Side-chain replacements in a minibinder against a bacterial ABM domain-containing protein

Target, a bacterial ABM domain-containing protein (possibly one domain of it): MIVRTWRCQALADRADAYHAYLTGTVFRSLDDIDGHRGAYLLRRDLDGESAGQVEFQAITFWDSVEAIKQYAGEEIGVAVVKPEAKAMLSDFDRFVHHYTLIHDTVRDGGGSFHPPL

Starting minibinder, 92 residues: HHHHHHLSREEREEEEEFEEDFDEAIDIMNIVIENVKNGPLSDLKGLMALFDFLYELMSNRMDELGLDFSEERKELGKKRKEFDEAVAKKLQ

This is the structural model for those sequences.
Amino acid sequence: MIVRTWRCQALADRADAYHAYLTGTVFRSLDDIDGHRGAYLLRRDLDGESAGQVEFQAITFWDSVEAIKQYAGEEIGVAVVKPEAKAMLSDFDRFVHHYTLIHDTVRDGGGSFHPPL
Amino acid sequence: HHHHHHLSREEREEEEEFEEDFDEAIDIMNIVIENVKNGPLSDLKGLMALFDFLYELMSNRMDELGLDFSEERKELGKKRKEFDEAVAKKLQ
């Protein structure tokens, strides 16, 4: 299991549009790829010098590099951001990170994570 | 109507780049409309935000470029109408 991670940042007034773009287009298209196993989208409202901006972390799960290449092309570690997506973002990572999943209590347990409250 | 032979090289390159971006935006709008029709009400706010953003982005790009985009403006207007109808039906 390979975990693919990518970070970006949007202004708060674009955050809802960008969320809908990722989940309704990109993540939905991943469901059609053999070897894609799921996705999370994380959101964090920024503070300090970046106040009024929203950070997103896309976390996707894959069986193999070959499966990732069907989505990302040959250079899986380089972020390719379409012009219309870039127009919603104030910043984004130029590189995409890939991790080997070495321990999983959420997916392997067959249950849900239930945080306090 | 502009023939390619009457456009400058810079104008042709700008038009071609815009047309690729426009075709992608229309494809996304089609997906958004399908998601309104087939998806949960909880997605609607984000789908409206995305549609409105793309609509304004393409409209502003056409205004900024100053070339003849009459066909593209008609297609964009049709998508606005289709989207508004899908939202209205969803909220019935």

The site is mostly helical and joins two stretches of the target. One contributes R14, D16, A17, A20, Y21, G24, T25 and R28, and the other K82, P83, E84, A87 and M88. The starting binder faces them with D21, E24, I28, I31 and N35 from helix 1, and A49, L50 and F53 from helix 2.

All structures and binding changes here are computed by a model, and none is measured. Each variant is made from the best design so far, the incumbent, and compared with it.

1. A49T puts threonine in place of a helix 2 alanine that rests against target D16 and A17. Predicted binding is much weaker than for the starting design, which remains the incumbent. T49 keeps target A17 but loses D16, while binder E24 gains a salt bridge to target K82. The branched side chain probably fits poorly where a methyl group lets the helices approach closely.

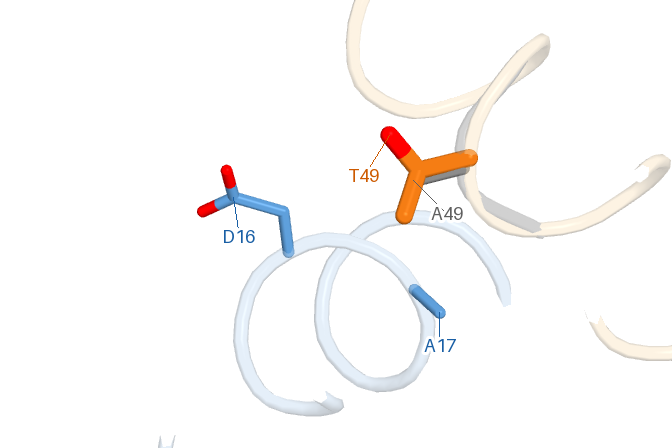
A49T beside target D16 and A17, with the old side chain gray, the new one orange and target residues blue. Each close-up shows one of several predicted models, with close polar atoms joined by dashes; some don't hold up in repeat predictions, and the text doesn't count them.

2. L50M changes the helix 2 leucine that sits among target A17, A20, Y21 and M88. The replacement is predicted to be very harmful and is dropped. No reliable bound arrangement emerges, so the new contacts are unknown. Methionine is also hydrophobic, but longer and unbranched, which suggests that this patch is sensitive to shape.

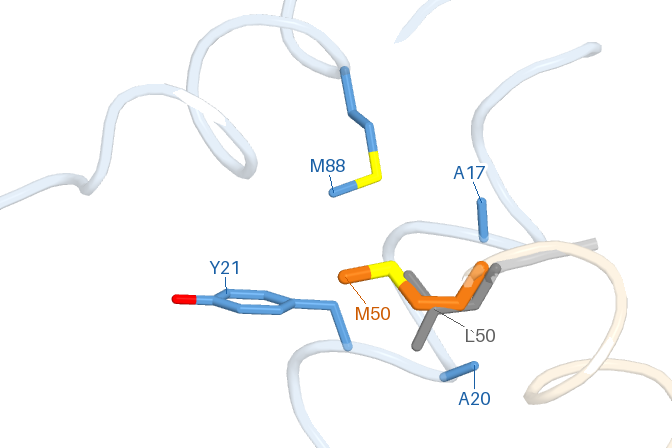
L50M with target A17, A20, Y21 and M88.

3. N35Y replaces a helix 1 asparagine that hydrogen-bonds to target R28 and the backbone of target G24. The variant is expected to be a weaker binder and is set aside. Y35 finds no lasting partner. Binder I28 takes over from I31 against target T25, and binder E24 pairs with target K82. The likely cost is the loss of the hydrogen bonds, whose geometry suits a short amide better than a bulky ring.

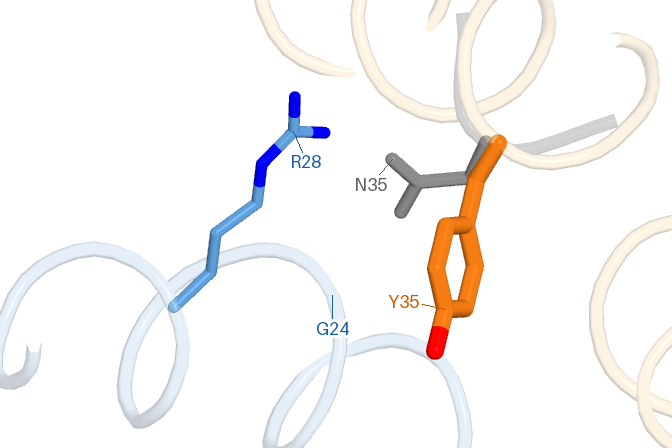
N35Y with target G24 and R28.

4. E24D shortens a helix 1 glutamate that lies near the similarly charged target E84. This is predicted to improve binding, and the variant becomes the incumbent. D24 is still close to target E84, and a salt bridge appears between binder E56 and target R14. The shorter side chain may ease the repulsion, though the benefit could also come through the new charge pair.

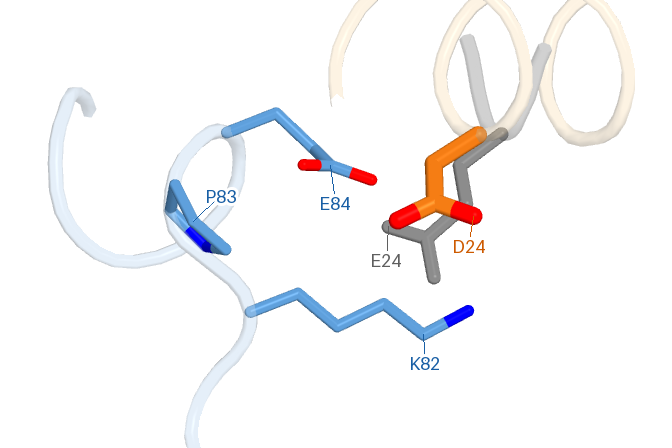
E24D with target K82, P83 and E84.

5. D43W installs tryptophan at a helix 2 position whose aspartate has no persistent contact with the target. It is expected to hurt badly, so D43 stays. W43 does not engage the target either, while binder I28 loses target E84 and binder E56 loses its bridge to target R14. Contacts at position 43 do not explain the result; an indirect shift of the binder's helices is one possibility.

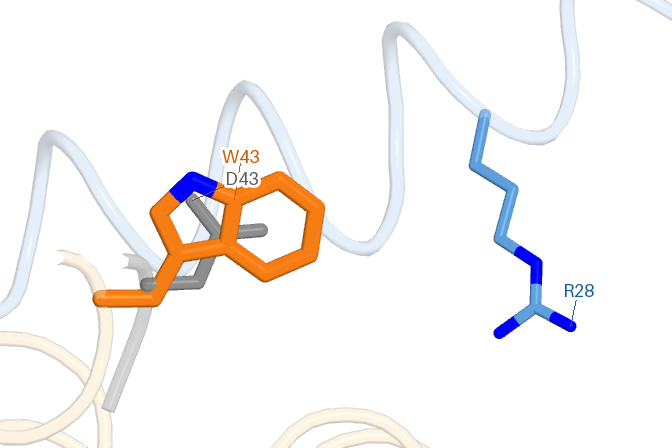
D43W with target R28.

6. D24A removes the helix 1 carboxylate that sits close to target E84. Predicted binding is far weaker, and the incumbent keeps D24. A24 only grazes target E84, binder L57 loses its contact with that residue, and binder E56 separates from target R14. Simple relief of repulsion would favor alanine, so it cannot be the whole explanation for E24D. A short acidic side chain may help position the helix, perhaps through the nearby target K82.

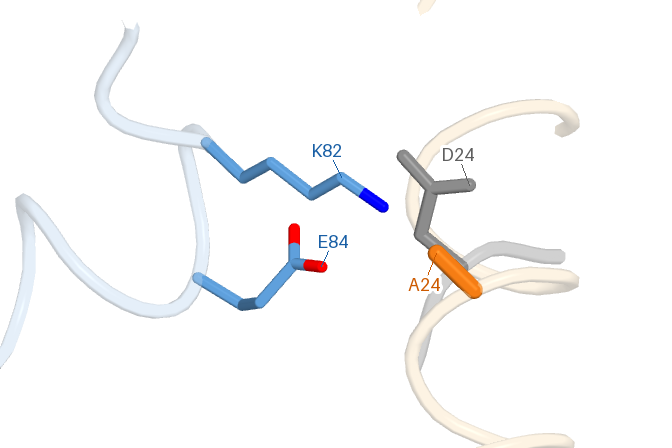
D24A with target K82 and E84.

7. A49V adds two methyl groups to the helix 2 alanine lying against target D16 and A17. The variant is expected to be a much weaker binder and is not kept. V49 still touches both residues, but binder I28 parts from target E84 and binder E56 from target R14. Valine and threonine share a shape while differing in polarity, so bulk or branching next to the backbone is the likely problem. Both also favor a helix less than alanine does.

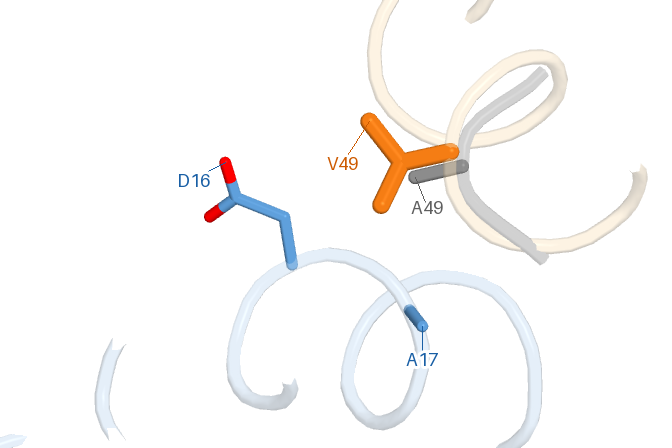
A49V with target D16 and A17.

8. D21L and R61K come together. Binder D21, in helix 1, touches target P83 and lies near the like charge of target E84; binder R61, in helix 2, has no regular partner on the target. The pair is predicted to be helpful, and both replacements enter the incumbent. L21 lies against target P83 and E84, while K61 stays out of contact. Trading a repelling charge for nonpolar packing is a plausible reason, although neither replacement is tested alone.

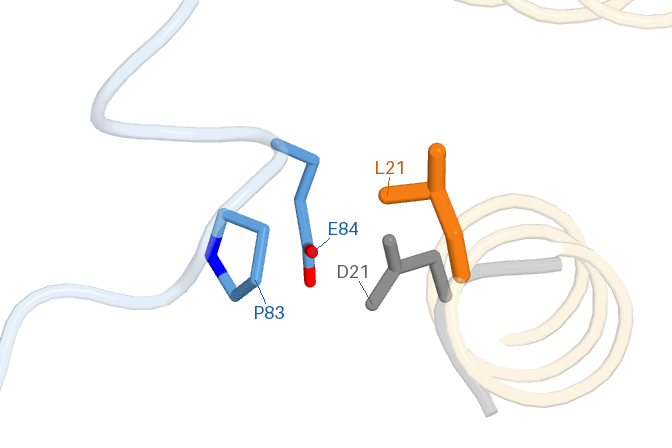
D21L with target P83 and E84.

9. L50Y and F53I alter neighboring turns of helix 2, where L50 meets target A17, A20, Y21 and M88, and F53 meets target R14, A87 and M88. Together they are predicted to impair binding severely, and the incumbent stands. The model cannot place this variant with confidence. Tyrosine may crowd the leucine's space while isoleucine covers less surface than the ring, but their effects cannot be separated.

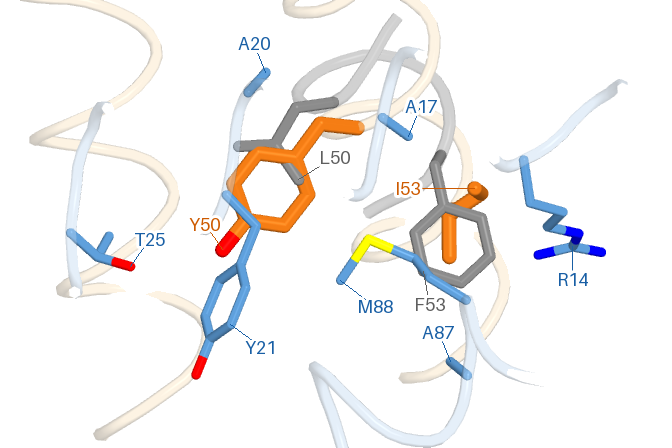
L50Y and F53I with target R14, A17, A20, Y21, T25, A87 and M88.

10. L50Q puts an amide where the binder's leucine contacts target A17, A20, Y21 and M88. Predicted binding is much weaker, so leucine is retained. The modelled complex is too uncertain to show what Q50 touches. A polar group on this largely hydrophobic patch would probably shed water without gaining enough hydrogen bonds in return.

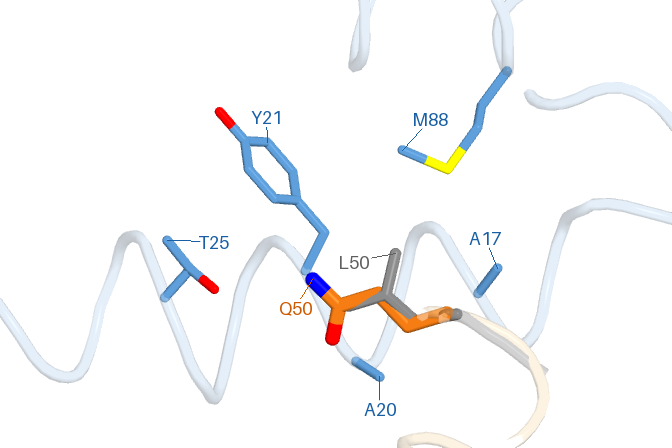
L50Q with target A17, A20, Y21, T25 and M88.

11. L21N and N35D both fall in helix 1. In the incumbent, L21 leans on target P83 and E84, and N35 hydrogen-bonds to target R28. The combination is expected to hurt greatly and is discarded. N21 keeps only target P83, while D35 forms a salt bridge with target R28. Reduced packing at binder position 21 may outweigh the new charge pair, or position 35 may need the amide's ability to donate a hydrogen bond. Either replacement, or both, could be responsible.

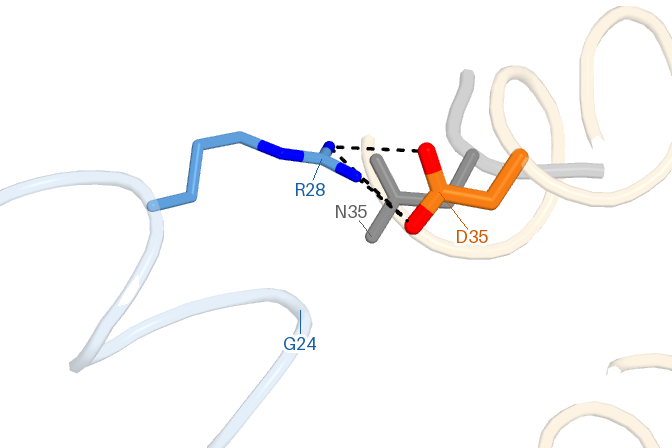
N35D with target G24 and R28.

12. L47D makes an acid of a helix 2 leucine that only brushes target A20. The variant is expected to be a stronger binder and takes over as the incumbent. D47 has the same marginal contact, so the contacts offer no clear explanation. A polar side chain may simply be more comfortable at this edge of the interface.

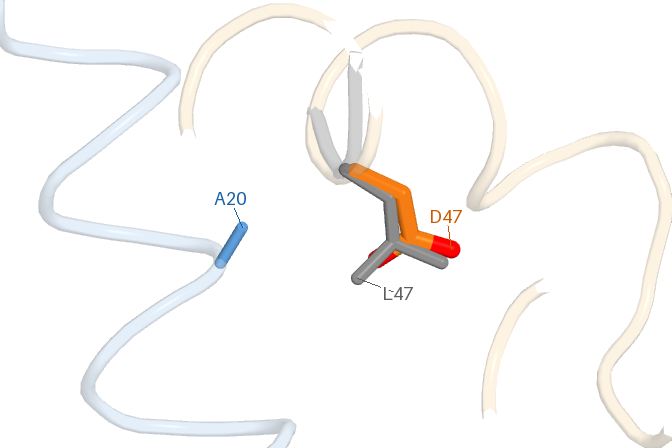
L47D with target A20.

13. L50V shortens the binder side chain lodged among target A17, A20, Y21 and M88. It is predicted to be very harmful and is not carried forward. V50 holds target A17, A20 and Y21 but no longer reaches M88. Binder K45 also loses a salt bridge with target D16, and binder L57 loses target E84. Valine appears too short to tie the two stretches of the site together.

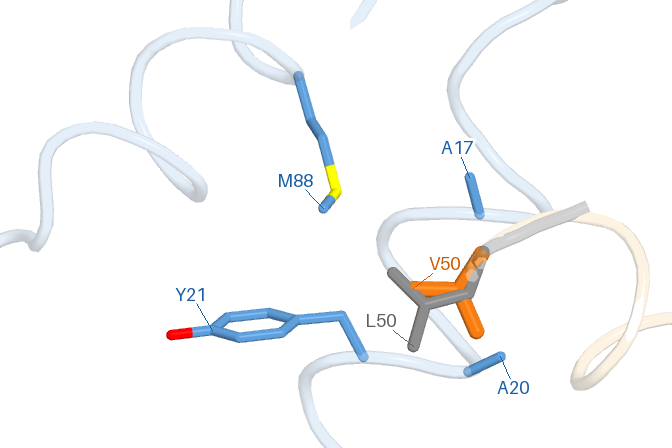
L50V with target A17, A20, Y21 and M88.

14. F53K substitutes lysine for the helix 2 ring that covers target R14, A87 and M88. Predicted binding is far weaker, and F53 stays. No dependable binding position is found. Lysine probably covers the nonpolar target A87 and M88 poorly, and it would bring a positive charge near target R14.

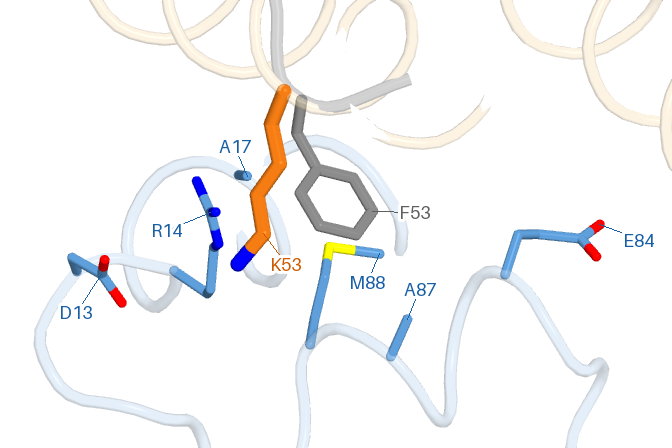
F53K laid onto the earlier design's pose, with target D13, R14, A17, E84, A87 and M88.

15. D47N neutralizes the helix 2 aspartate that lightly touches target A20. The replacement is predicted to be harmless, with binding about the same, and the incumbent keeps D47. N47 makes the same faint contact. This suggests that the predicted gain from L47D comes from polarity or the removal of leucine, with little need for a negative charge.

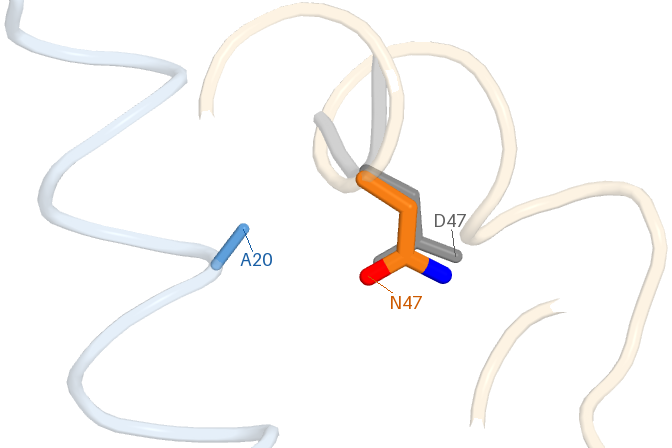
D47N with target A20.

16. L50F places an aromatic ring where the binder's leucine meets target A17, A20, Y21 and M88. The variant is expected to be a far weaker binder, leaving the incumbent in place. F50 retains all those partners, and binder D24 gains a salt bridge with target K82. However, binder L21, I28 and I31 lose target P83, Y21 and T25, respectively. The larger ring seems to fit at the expense of packing along helix 1.

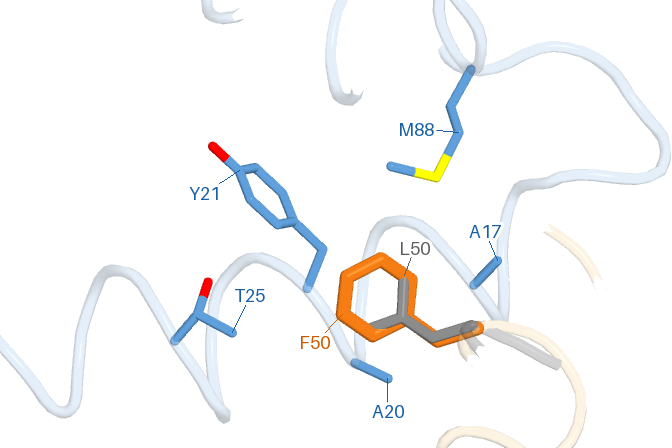
L50F with target A17, A20, Y21, T25 and M88.

17. A49L and L50M change adjacent helix 2 residues, the alanine against target D16 and A17 and the leucine against target A17, A20, Y21 and M88. They are predicted to impair binding greatly, and neither is kept. The variant has no trustworthy placement on the target. L50M alone behaves similarly in the starting design, so the effect of A49L is unresolved, though it evidently provides no rescue.

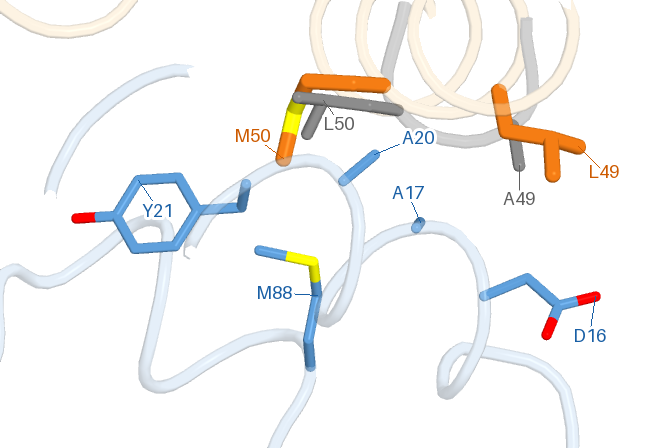
A49L and L50M with target D16, A17, A20, Y21 and M88.

The best design overall is variant 12, which carries D21L, E24D, L47D and R61K. Its predicted binding is much stronger than that of the starting design, and its interface is modelled with confidence.

Final sequence: HHHHHHLSREEREEEEEFEELFDDAIDIMNIVIENVKNGPLSDLKGDMALFDFLYELMSNKMDELGLDFSEERKELGKKRKEFDEAVAKKLQ

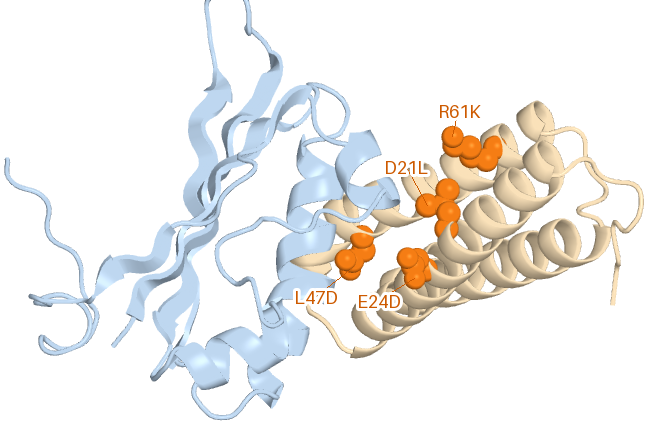
The whole final complex, with the target pale blue, the binder pale orange and the side chains that differ from the start as orange spheres.

The predictions favor a closely fitted hydrophobic center on binder helix 2. Position 50 wants leucine, which spans target A17, A20, Y21 and M88; valine, methionine, phenylalanine and glutamine are each predicted to be very harmful. Position 49 wants a small alanine against target D16 and A17, and position 53 is well served by phenylalanine over target R14, A87 and M88. Binder I28, I31 and L57 extend the packing and binder K45 pairs with target D16, although these positions are not varied.

Around that center, the favored binder has leucine at 21 against target P83 and E84, a preference inferred only from paired replacements. It has aspartate at 24 despite the nearby target E84, asparagine at 35 for hydrogen bonds to target G24 and R28, and a small polar residue, aspartate or asparagine, at 47. The predictions argue against threonine or valine at 49, a reshaped side chain at 50, lysine at 53, alanine at 24, and bulky aromatics at 35 or 43. They also favor preserving the fit of both helices over adding a salt bridge that comes with lost packing.